# Fitting a nanobody to a bacterial ferredoxin-type domain

A surface that mixes greasy side chains, charges and exposed backbone poses a chemical problem: a binder must cover the nonpolar parts without stranding polar groups away from water. The target here, a bacterial 4Fe-4S ferredoxin-type domain-containing protein, offered such a surface to a 121-residue nanobody.

Target sequence: MGAERPAGEKEAPVKKGFVITETCIGCGKCARVCPQQCVEPGTPYRIAQEHCLHCGLCFENCPVLAIERRNEK

Starting nanobody: QVQLVESGGGLVQAGDSLRLSCAASGLTDSILQEGWFRQAPGREREFVASIRIANGETYGTDSVKGRFAISRDNAKNTMYLQMNSLKPEDTAVYYCAAAVRLGSYSYELYWGQGTQVTVSS

Backbone model:
């Protein structure tokens, strides 16, 4: 069983950062801890990638492990 | 750099108990949080429960609260899922996962290969 890829993402080397997957329960912890305030409500919550500095606080604080790191491919 | 191996799955009858294990190896001091997920045939993988390594804080999905308990033996780097009062709808492949910080700005989510749990009526 491999990890599920988010819809619309390409495997190009420019795909770096954190993605909130469909596992998200909508708790909002990621938005509250984000120092750039770039995480927006939704189903799932969404990171505005253009403002993200990749600090990882959202990843560290997600209680349901819904956030994945994307690396260039 | 982290390997996870599930064990303890099997075929049981409704109402039975089963304990799953997830043994972690490799860079285990870098694990922040571990969790259990499950995937039934034809369904998407769903979160079951998680445990934060540093403080032991747990979270569990509503459908299993009161029936499943997550725990961890930090000395053995082994996470457990105690499953009580099993129902046929708990039938799934159960996966463990680990959220790992490898360094500044370096984070990864690691997965095990899964263990099958089948609950007959």
């Amino acid at each position: 069983m491999g990890a599920e890829r988010p819809a619309g993402e390409k495997e190009a080397p420019v795909k770096k950062g954190f993605v909130i997957t469909e596992t998200c329960i909508g708790c909002g912890k990621c938005a509250r801890v984000c120092p750039q305030q770039c995480v927006e409500p939704g189903t799932p919550y969404r990171i505005a990638q253009e403002h993200c500095l990749h600090c990882g606080l959202c990843f560290e604080n997600c209680p349901v492990l819904a956030i994945e790191r994307r690396n260039e491919k | 750099q982290v390997q996870l191996v599930e064990s303890g799955g099997g075929l049981v009858q409704a109402g039975d108990s089963l304990r799953l294990s997830c043994a972690a190896s490799g860079l285990t001091d870098s694990i922040l949080q571990e969790g259990w997920f499950r995937q039934a045939p034809g369904r998407e993988r769903e979160f079951v429960a998680s445990i934060r390594i540093a403080n032991g804080e747990t979270y569990g999905t509503d459908s299993v609260k009161g029936r499943f308990a997550i725990s961890r033996d930090n000395a053995k780097n082994t996470m457990y899922l105690q499953m009580n009062s099993l129902k046929p709808e708990d039938t799934a492949v159960y996966y463990c996962a680990a959220a790992v910080r490898l360094g500044s700005y370096s984070y990864e989510l690691y997965w095990g290969q899964g263990t099958q749990v089948t609950v007959s009526s």

All structures and binding outcomes below came from a predictive model and should be read as plausible estimates, since none was measured.

The site combined the target's helical Phe59 and Glu60, a loop from Cys62 to Leu65, and strands carrying Phe18 and Ile67 to Arg69. Numbering is sequential along each chain, with no antibody scheme applied. Each round mutated the reference, meaning the best nanobody up to that point.

## Round 1: L32I+Q33R+L109K

In the nanobody's CDR1, Leu32 lay against target Glu60, while Gln33 hydrogen-bonded to the backbone of target Cys62. Gln33 and CDR3's Leu109 both touched target Leu65. Against the target, these mutations were predicted to make for an essentially unchanged binder.

Ile32 kept its contact, Arg33 added a bond to the target's Glu60 backbone, and Lys109 reached its Leu65 backbone and Glu68 charge. Nanobody Arg52 lost its own bond to Glu60, so gains and losses may have cancelled.

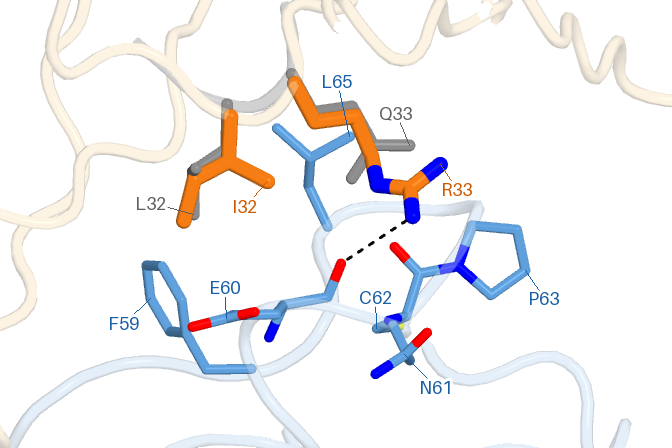
Q33R and L32I near target Glu60, Cys62 and Leu65, with old side chains in gray, new ones in orange and target residues in blue. These views use one predicted model apiece and draw its polar contacts as dashes; the text follows the consensus of the predictions, so the two can differ.

## Round 2: R52K

Arg52, in CDR2, donated a hydrogen bond to the target's Glu60 backbone. The model suggested that R52K left affinity about where it was.

Lysine dropped that bond and sat near the like charge of target Lys29. The bond therefore seemed to be worth little.

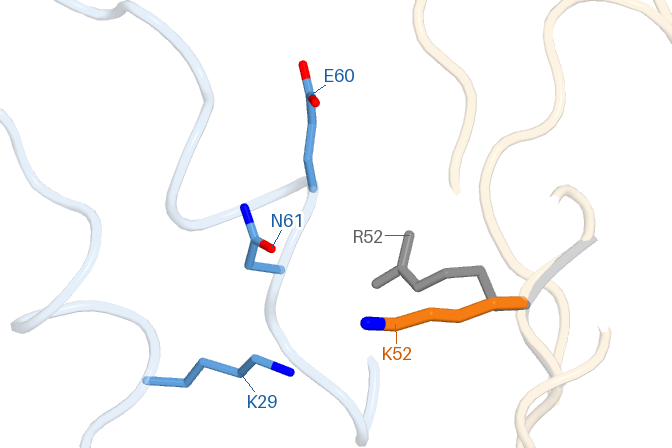
R52K with target Lys29, Glu60 and Asn61.

## Round 3: S50I+Y105V+E108W

Ser50 in CDR2 bonded to the target's Pro63 backbone. In CDR3, Tyr105 rested on target His54 and Cys55, and Glu108 grazed target Phe59 and Arg69. Benchmarked against the reference, this variant ranked far lower for predicted binding.

No reliable complex emerged. Losing the serine hydroxyl, removing the tyrosine ring or adding a bulky tryptophan could each have contributed.

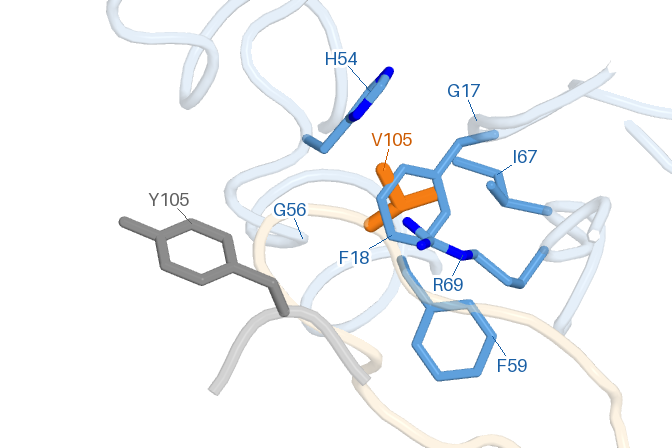
Y105V laid onto the earlier design's pose, near target Phe18, His54 and Phe59.

## Round 4: A97P

Ala97, at the base of CDR3, only brushed target Leu65. A97P made for a binder of much the same predicted strength.

Proline settled against Leu65, but nanobody Ala99 and Leu109 lost touch with it. Packing had apparently just been redistributed, and the starting design remained the reference.

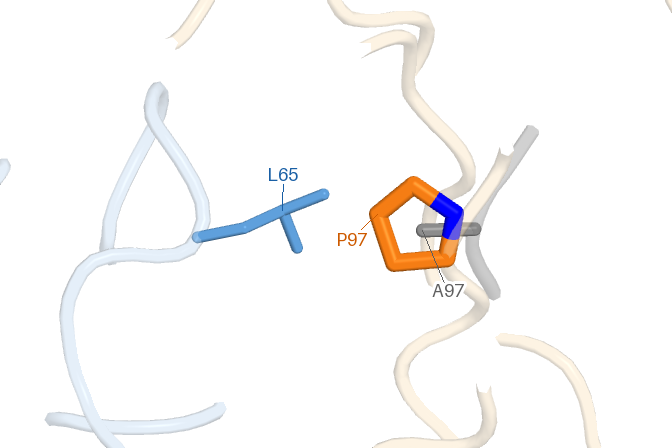
A97P beside target Leu65.

## Round 5: Y59W+Y107L+L109F

The nanobody's Tyr59, in CDR2, touched target Ile25 and Val64, and Leu109 touched target Leu65. CDR3's Tyr107 nestled among target Phe18, Gly56, Phe59 and Glu60, hydrogen-bonding to Glu60 and the Cys55 backbone. The model suggested that these mutations lowered affinity.

The variant could not be placed with confidence. Leucine cannot supply a tyrosine's hydroxyl, a plausible cost, although the enlarged side chains were also suspects.

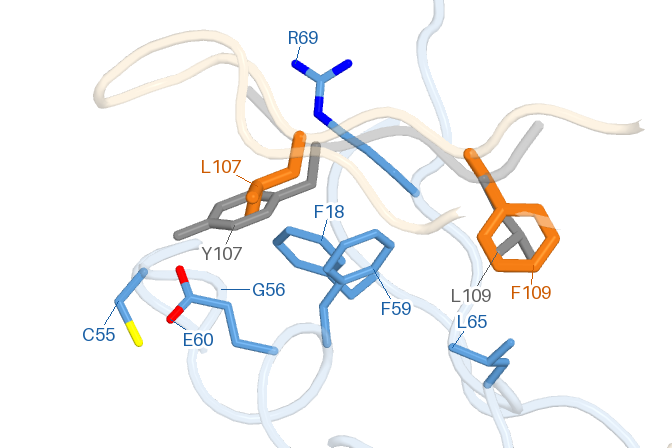
Y107L and L109F with target Phe18, Cys55, Phe59, Glu60 and Leu65.

## Round 6: A99K

Ala99, in CDR3, sat against target Phe59 and Leu65. Compared with the reference, A99K ranked lower for predicted binding.

Lysine bonded to the backbone of target Phe59, Glu60 and Cys62, while nanobody Gln33 switched from Cys62 to Pro63. The extra bonds may not have repaid the cost of confining a long, charged side chain.

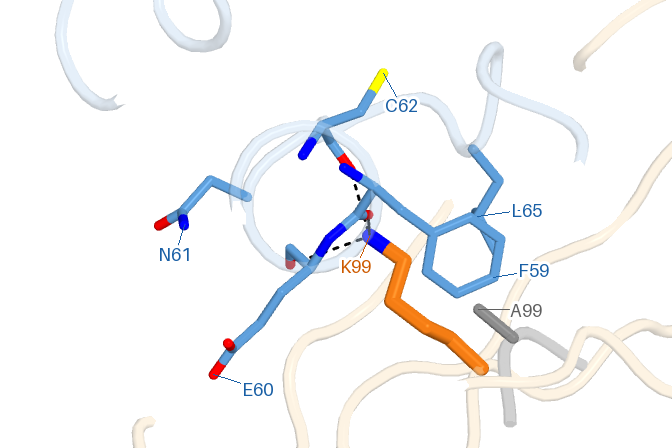
A99K with target Phe59, Glu60, Cys62 and Leu65.

## Round 7: Y59V+Y105H+Y107I

These nanobody tyrosines covered separate target patches: Tyr59 at Ile25 and Val64, Tyr105 at His54 and Cys55, and Tyr107 around Phe18 and Phe59. Against the target, replacing them was expected to make for a worse binder.

Val59 and His105 scarcely reached the surface. Ile107 still met both target phenylalanines but lacked the tyrosine's hydrogen bonds. The smaller side chains probably left too much uncovered.

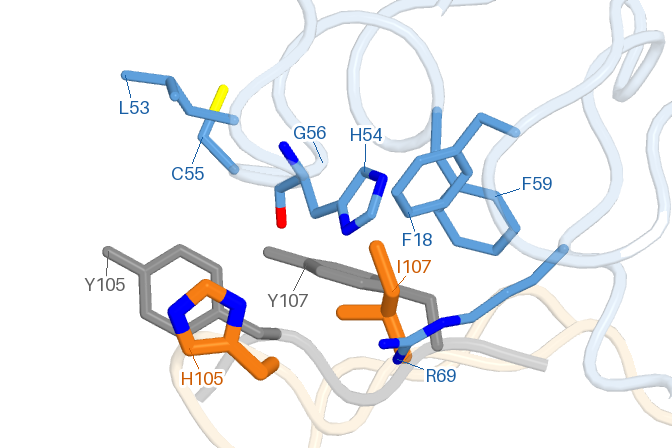
Y107I and Y105H with target Phe18, His54, Cys55 and Phe59.

## Round 8: Q33W+S106E+L109K

Gln33 bonded to the target's Cys62 backbone and, like Leu109, touched target Leu65. Ser106, in CDR3, had no lasting contact. The model suggested that this combination raised affinity, and it became the reference.

Trp33 spread across target Cys62, Pro63 and Leu65 and bonded to the Glu60 backbone. Lys109 bonded to the target's Leu65 backbone and paired with Glu68, whereas Glu106 only skimmed target Arg69. Nanobody Tyr59 shifted onto target Pro63, and Arg52 gained a bond to target Asn61. The indole's broad, flat face was an attractive explanation, since L109K had also appeared in the neutral first round, but no mutation was isolated.

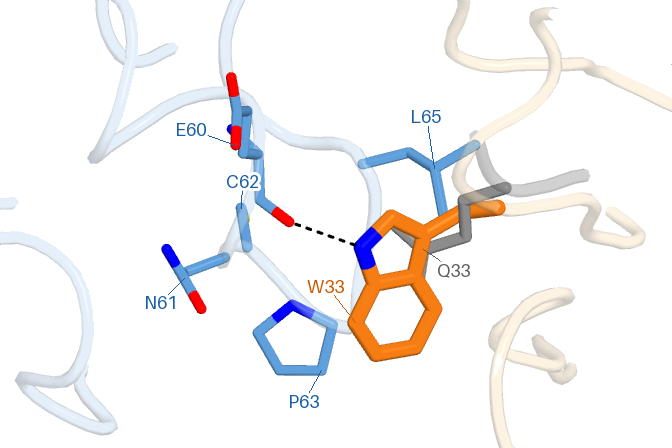
Q33W with target Glu60, Cys62, Pro63 and Leu65.

## Round 9: A99V+E106R+K109L

Ala99 lay against target Phe59 and Leu65, Glu106 was close to target Arg69, and Lys109 held the target's Leu65 backbone and Glu68. Benchmarked against the new reference, the variant ranked far lower for predicted binding.

No dependable pose was found. Branching at position 99, a positive charge near target Arg69 and loss of the lysine's bonds were all possible causes.

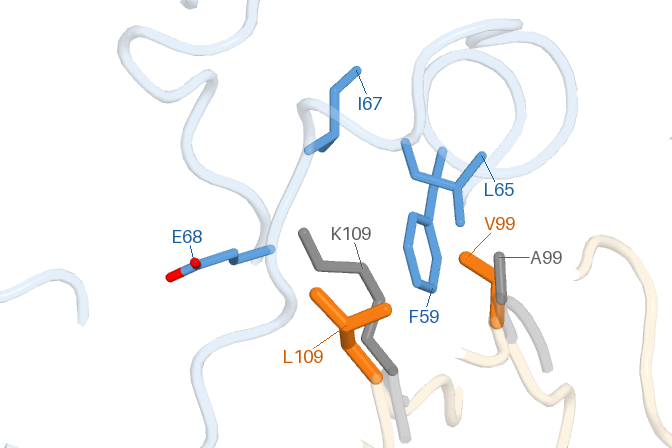
K109L and A99V with target Phe59, Leu65, Ile67 and Glu68.

## Round 10: R52I+A98S+Y105F

Arg52 bonded to target Asn61 and the Glu60 backbone, CDR3's Ala98 barely met target Leu65, and Tyr105 covered target His54 and Cys55. These mutations made for a much worse binder in the prediction.

The model gave no trustworthy arrangement to inspect. Isoleucine removed a charged hydrogen-bond donor and phenylalanine a hydroxyl, but their effects could not be separated from the serine's.

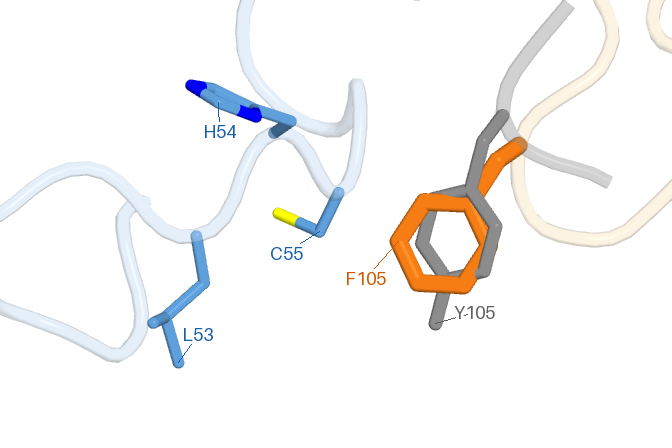
Y105F with target Leu53, His54 and Cys55.

## Round 11: A99D

Ala99 still presented its methyl group to target Phe59 and Leu65. The model suggested that A99D left affinity higher than before, and the mutation was carried forward.

Aspartate kept both contacts and formed no new bond to the target. Nanobody Lys109, however, gained a bond to the target's Ile67 backbone, while Arg52 lost its bond to Glu60. The short carboxylate may have helped position Lys109, an indirect benefit that the contacts could not establish.

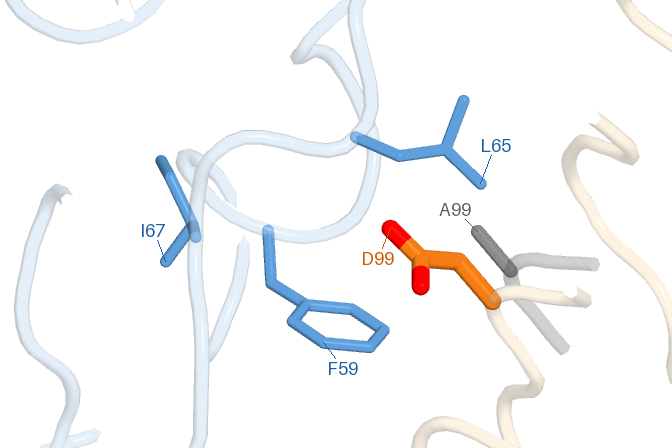
A99D with target Phe59, Leu65 and Ile67.

## Round 12: G35I+Y59V+R101H

Gly35, in CDR1, was at the fringe of target Leu65. Nanobody Tyr59 now bonded to target Lys29 and leaned on Pro63, and CDR3's Arg101 formed a salt bridge with target Glu60. Set against the reference, the variant ranked far lower for predicted binding.

Its docking was uncertain. Isoleucine may have crowded the glycine's space, valine lacked the tyrosine's reach, and mostly neutral histidine was a poor substitute in a salt bridge.

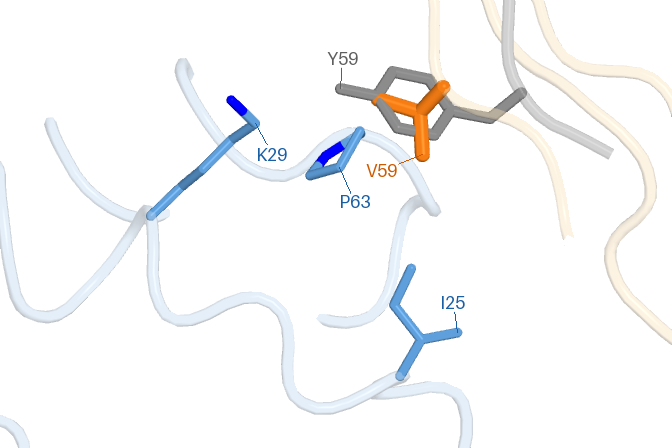
Y59V with target Ile25, Lys29 and Pro63.

## Round 13: D99Y

Asp99 was tucked against target Phe59 and Leu65. Against the target, D99Y was predicted to make for a far worse binder.

Tyrosine retained those contacts and bonded to the backbone of target Leu65 and Ile67, while nanobody Lys109 lost its Ile67 bond. The ring seemed to intrude on the lysine's site. As with A99K, added hydrogen bonds did not guarantee a better prediction.

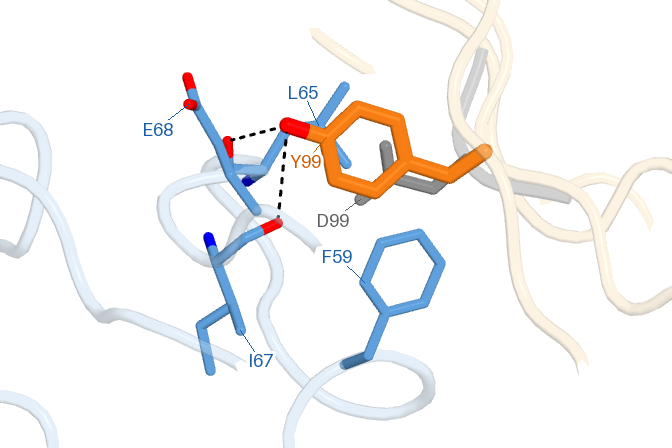
D99Y with target Phe59, Leu65, Ile67 and Glu68.

## Round 14: D99L

Leucine, similar in shape but nonpolar, replaced Asp99 beside target Phe59 and Leu65. The model suggested that D99L left affinity far lower.

Leu99 touched the same residues. Nanobody Lys109 traded the target's Ile67 backbone for Glu68, and Glu108 lost a salt bridge it had been making with target Lys15. Despite the greasy neighbors, the carboxylate appeared to matter, perhaps by organizing CDR3.

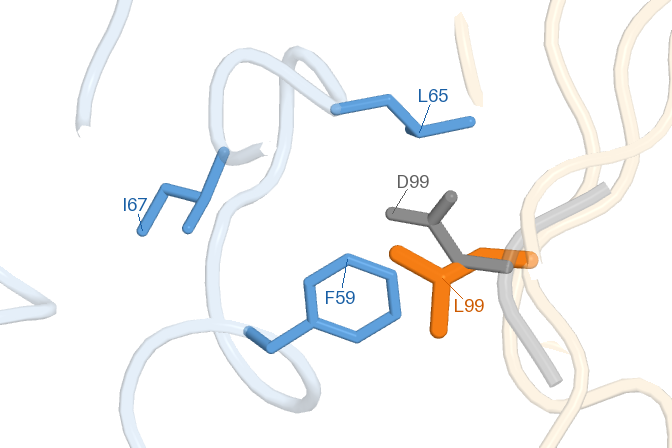
D99L with target Phe59, Leu65 and Ile67.

## Round 15: R101I+Y105N+Y107N

Arg101 paired with target Glu60, Tyr105 lay on target His54 and Cys55, and Tyr107 filled the patch around target Phe18 and Phe59. Benchmarked against the reference, this variant ranked far lower for predicted binding.

Ile101 touched Glu60 without complementing its charge, and Asn105 hardly reached Cys55. Asn107 kept the phenylalanine contacts and a main-chain bond to target Arg69, but lost the bonds to Cys55 and Glu60. Charge pairing and aromatic coverage had probably suffered together.

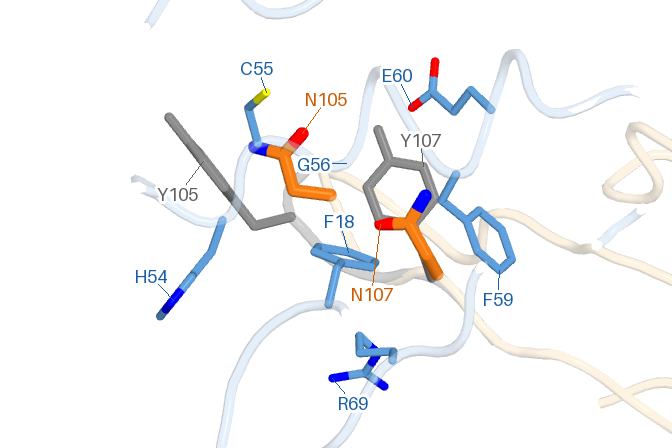
Y107N and Y105N with target Phe18, His54, Cys55, Phe59 and Glu60.

## Round 16: D99E+R101G+Y105V

Asp99 touched target Phe59 and Leu65, Arg101 engaged target Glu60, and Tyr105 met target His54 and Cys55. The combination was expected to make for a much worse binder.

Glu99 packed as before, Gly101 made no stable contact, and Val105 offered only a main-chain bond to target Arg69. Nanobody Lys109 again lost target Ile67. Glutamate may have been too long, though the missing arginine and tyrosine could equally explain the result.

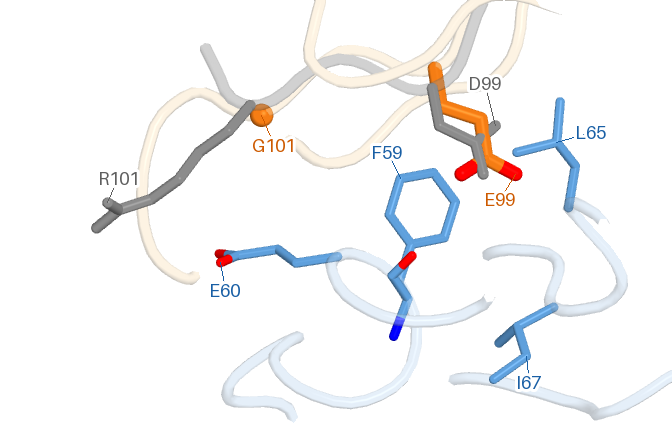
D99E and R101G with target Phe59, Glu60, Leu65 and Ile67.

## Round 17: G35S+R101K+K109S

Gly35 lay at the edge of target Leu65, Arg101 bridged to target Glu60, and Lys109 bonded to the target's Leu65 and Ile67 backbone. The model suggested that these mutations sharply lowered affinity.

No convincing pose remained. Serine at 109 was presumably too short to reach that backbone, but the other mutations could not be cleared.

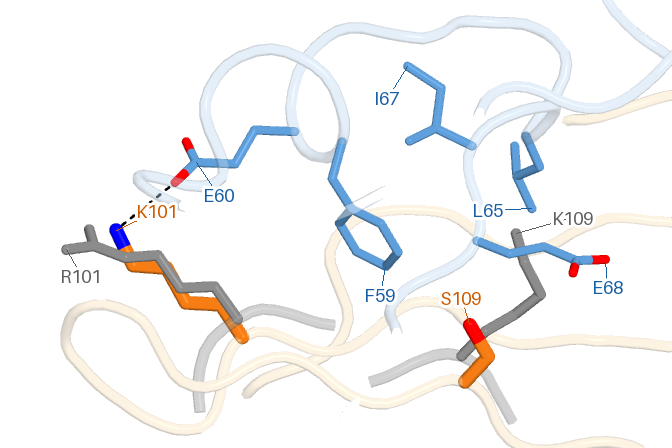
K109S and R101K with target Glu60, Leu65 and Ile67.

## Round 18: W33A

Trp33 covered target Cys62, Pro63 and Leu65 and bonded to the Glu60 backbone. Compared with the reference, W33A ranked lower for predicted binding.

Alanine reached only Leu65. Nanobody Arg101 also lost its salt bridge, and Tyr105 slipped off target His54. This single mutation supported a role for the indole, probably both in covering the loop and in steadying other contacts.

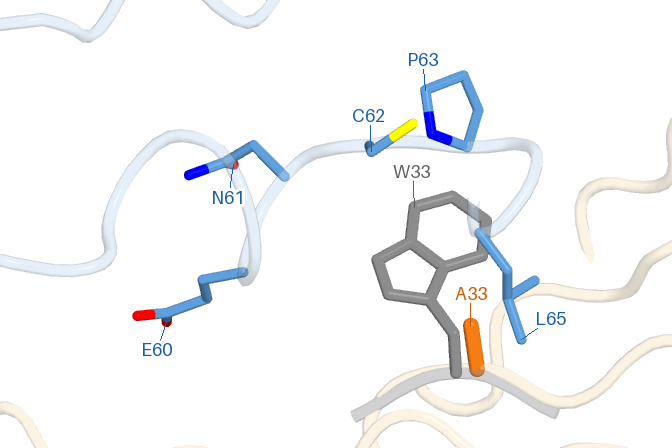
W33A with target Glu60, Cys62, Pro63 and Leu65.

## Round 19: G35P+S50M+Y107W

Gly35 barely met target Leu65, Ser50 bonded to the target's Pro63 backbone, and Tyr107 combined packing on target Phe18 and Phe59 with bonds to Cys55 and Glu60. Against the target, these mutations were predicted to make for a far worse binder.

The complex could not be modelled reliably. Proline may have distorted the nanobody's backbone, while methionine and tryptophan each replaced a hydroxyl-bearing side chain with something bulkier.

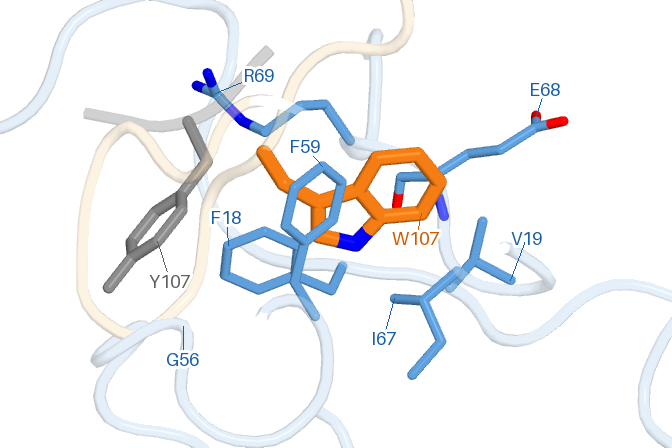
Y107W laid onto the earlier design's pose, near target Phe18, Phe59 and Arg69.

## What the target wanted

The best design came from round 11 and carried Q33W+A99D+S106E+L109K. Its predicted binding ranked far above that of the start, with moderate confidence in the interface.

Final nanobody: QVQLVESGGGLVQAGDSLRLSCAASGLTDSILWEGWFRQAPGREREFVASIRIANGETYGTDSVKGRFAISRDNAKNTMYLQMNSLKPEDTAVYYCAADVRLGSYEYEKYWGQGTQVTVSS

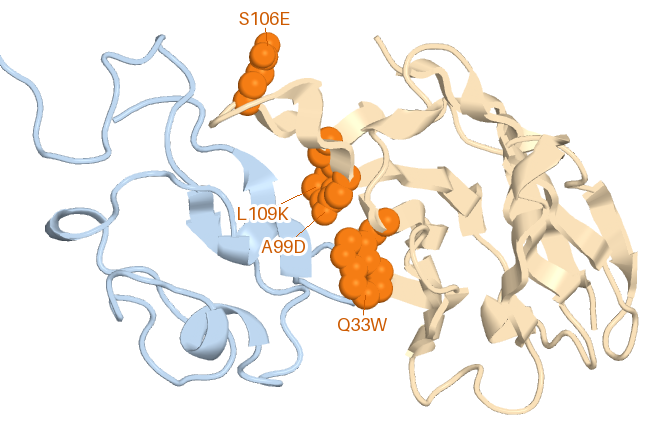
The final complex, with the target in pale blue, the nanobody in pale orange and side chains that differ from the start as orange spheres.

The predictions favored a broad aromatic at nanobody position 33, over the target's Cys62 to Leu65 loop, and a short acidic residue at 99, where aspartate beat alanine, leucine and tyrosine. These had the most direct support. A long donor at 109, lysine, reached the target's Leu65 and Ile67 backbone.

They also favored keeping the nanobody's Arg101 against target Glu60, Ser50 against the Pro63 backbone, and tyrosines at 59, 105 and 107, with the last supplying both a ring for target Phe18 and Phe59 and hydrogen bonds. These preferences were less certain because those positions changed only in combinations. The framework's Phe37, against target Thr23 and Leu65, and Phe47, against target Val64, went untested.

The changes to avoid, on these predictions, were long or bulky side chains at 99, shrinking Trp33 and stripping several tyrosines at once. Every variant that replaced Gly35 also fared badly, though always in company. Extra contacts alone were a poor guide, particularly when they displaced a neighbor's.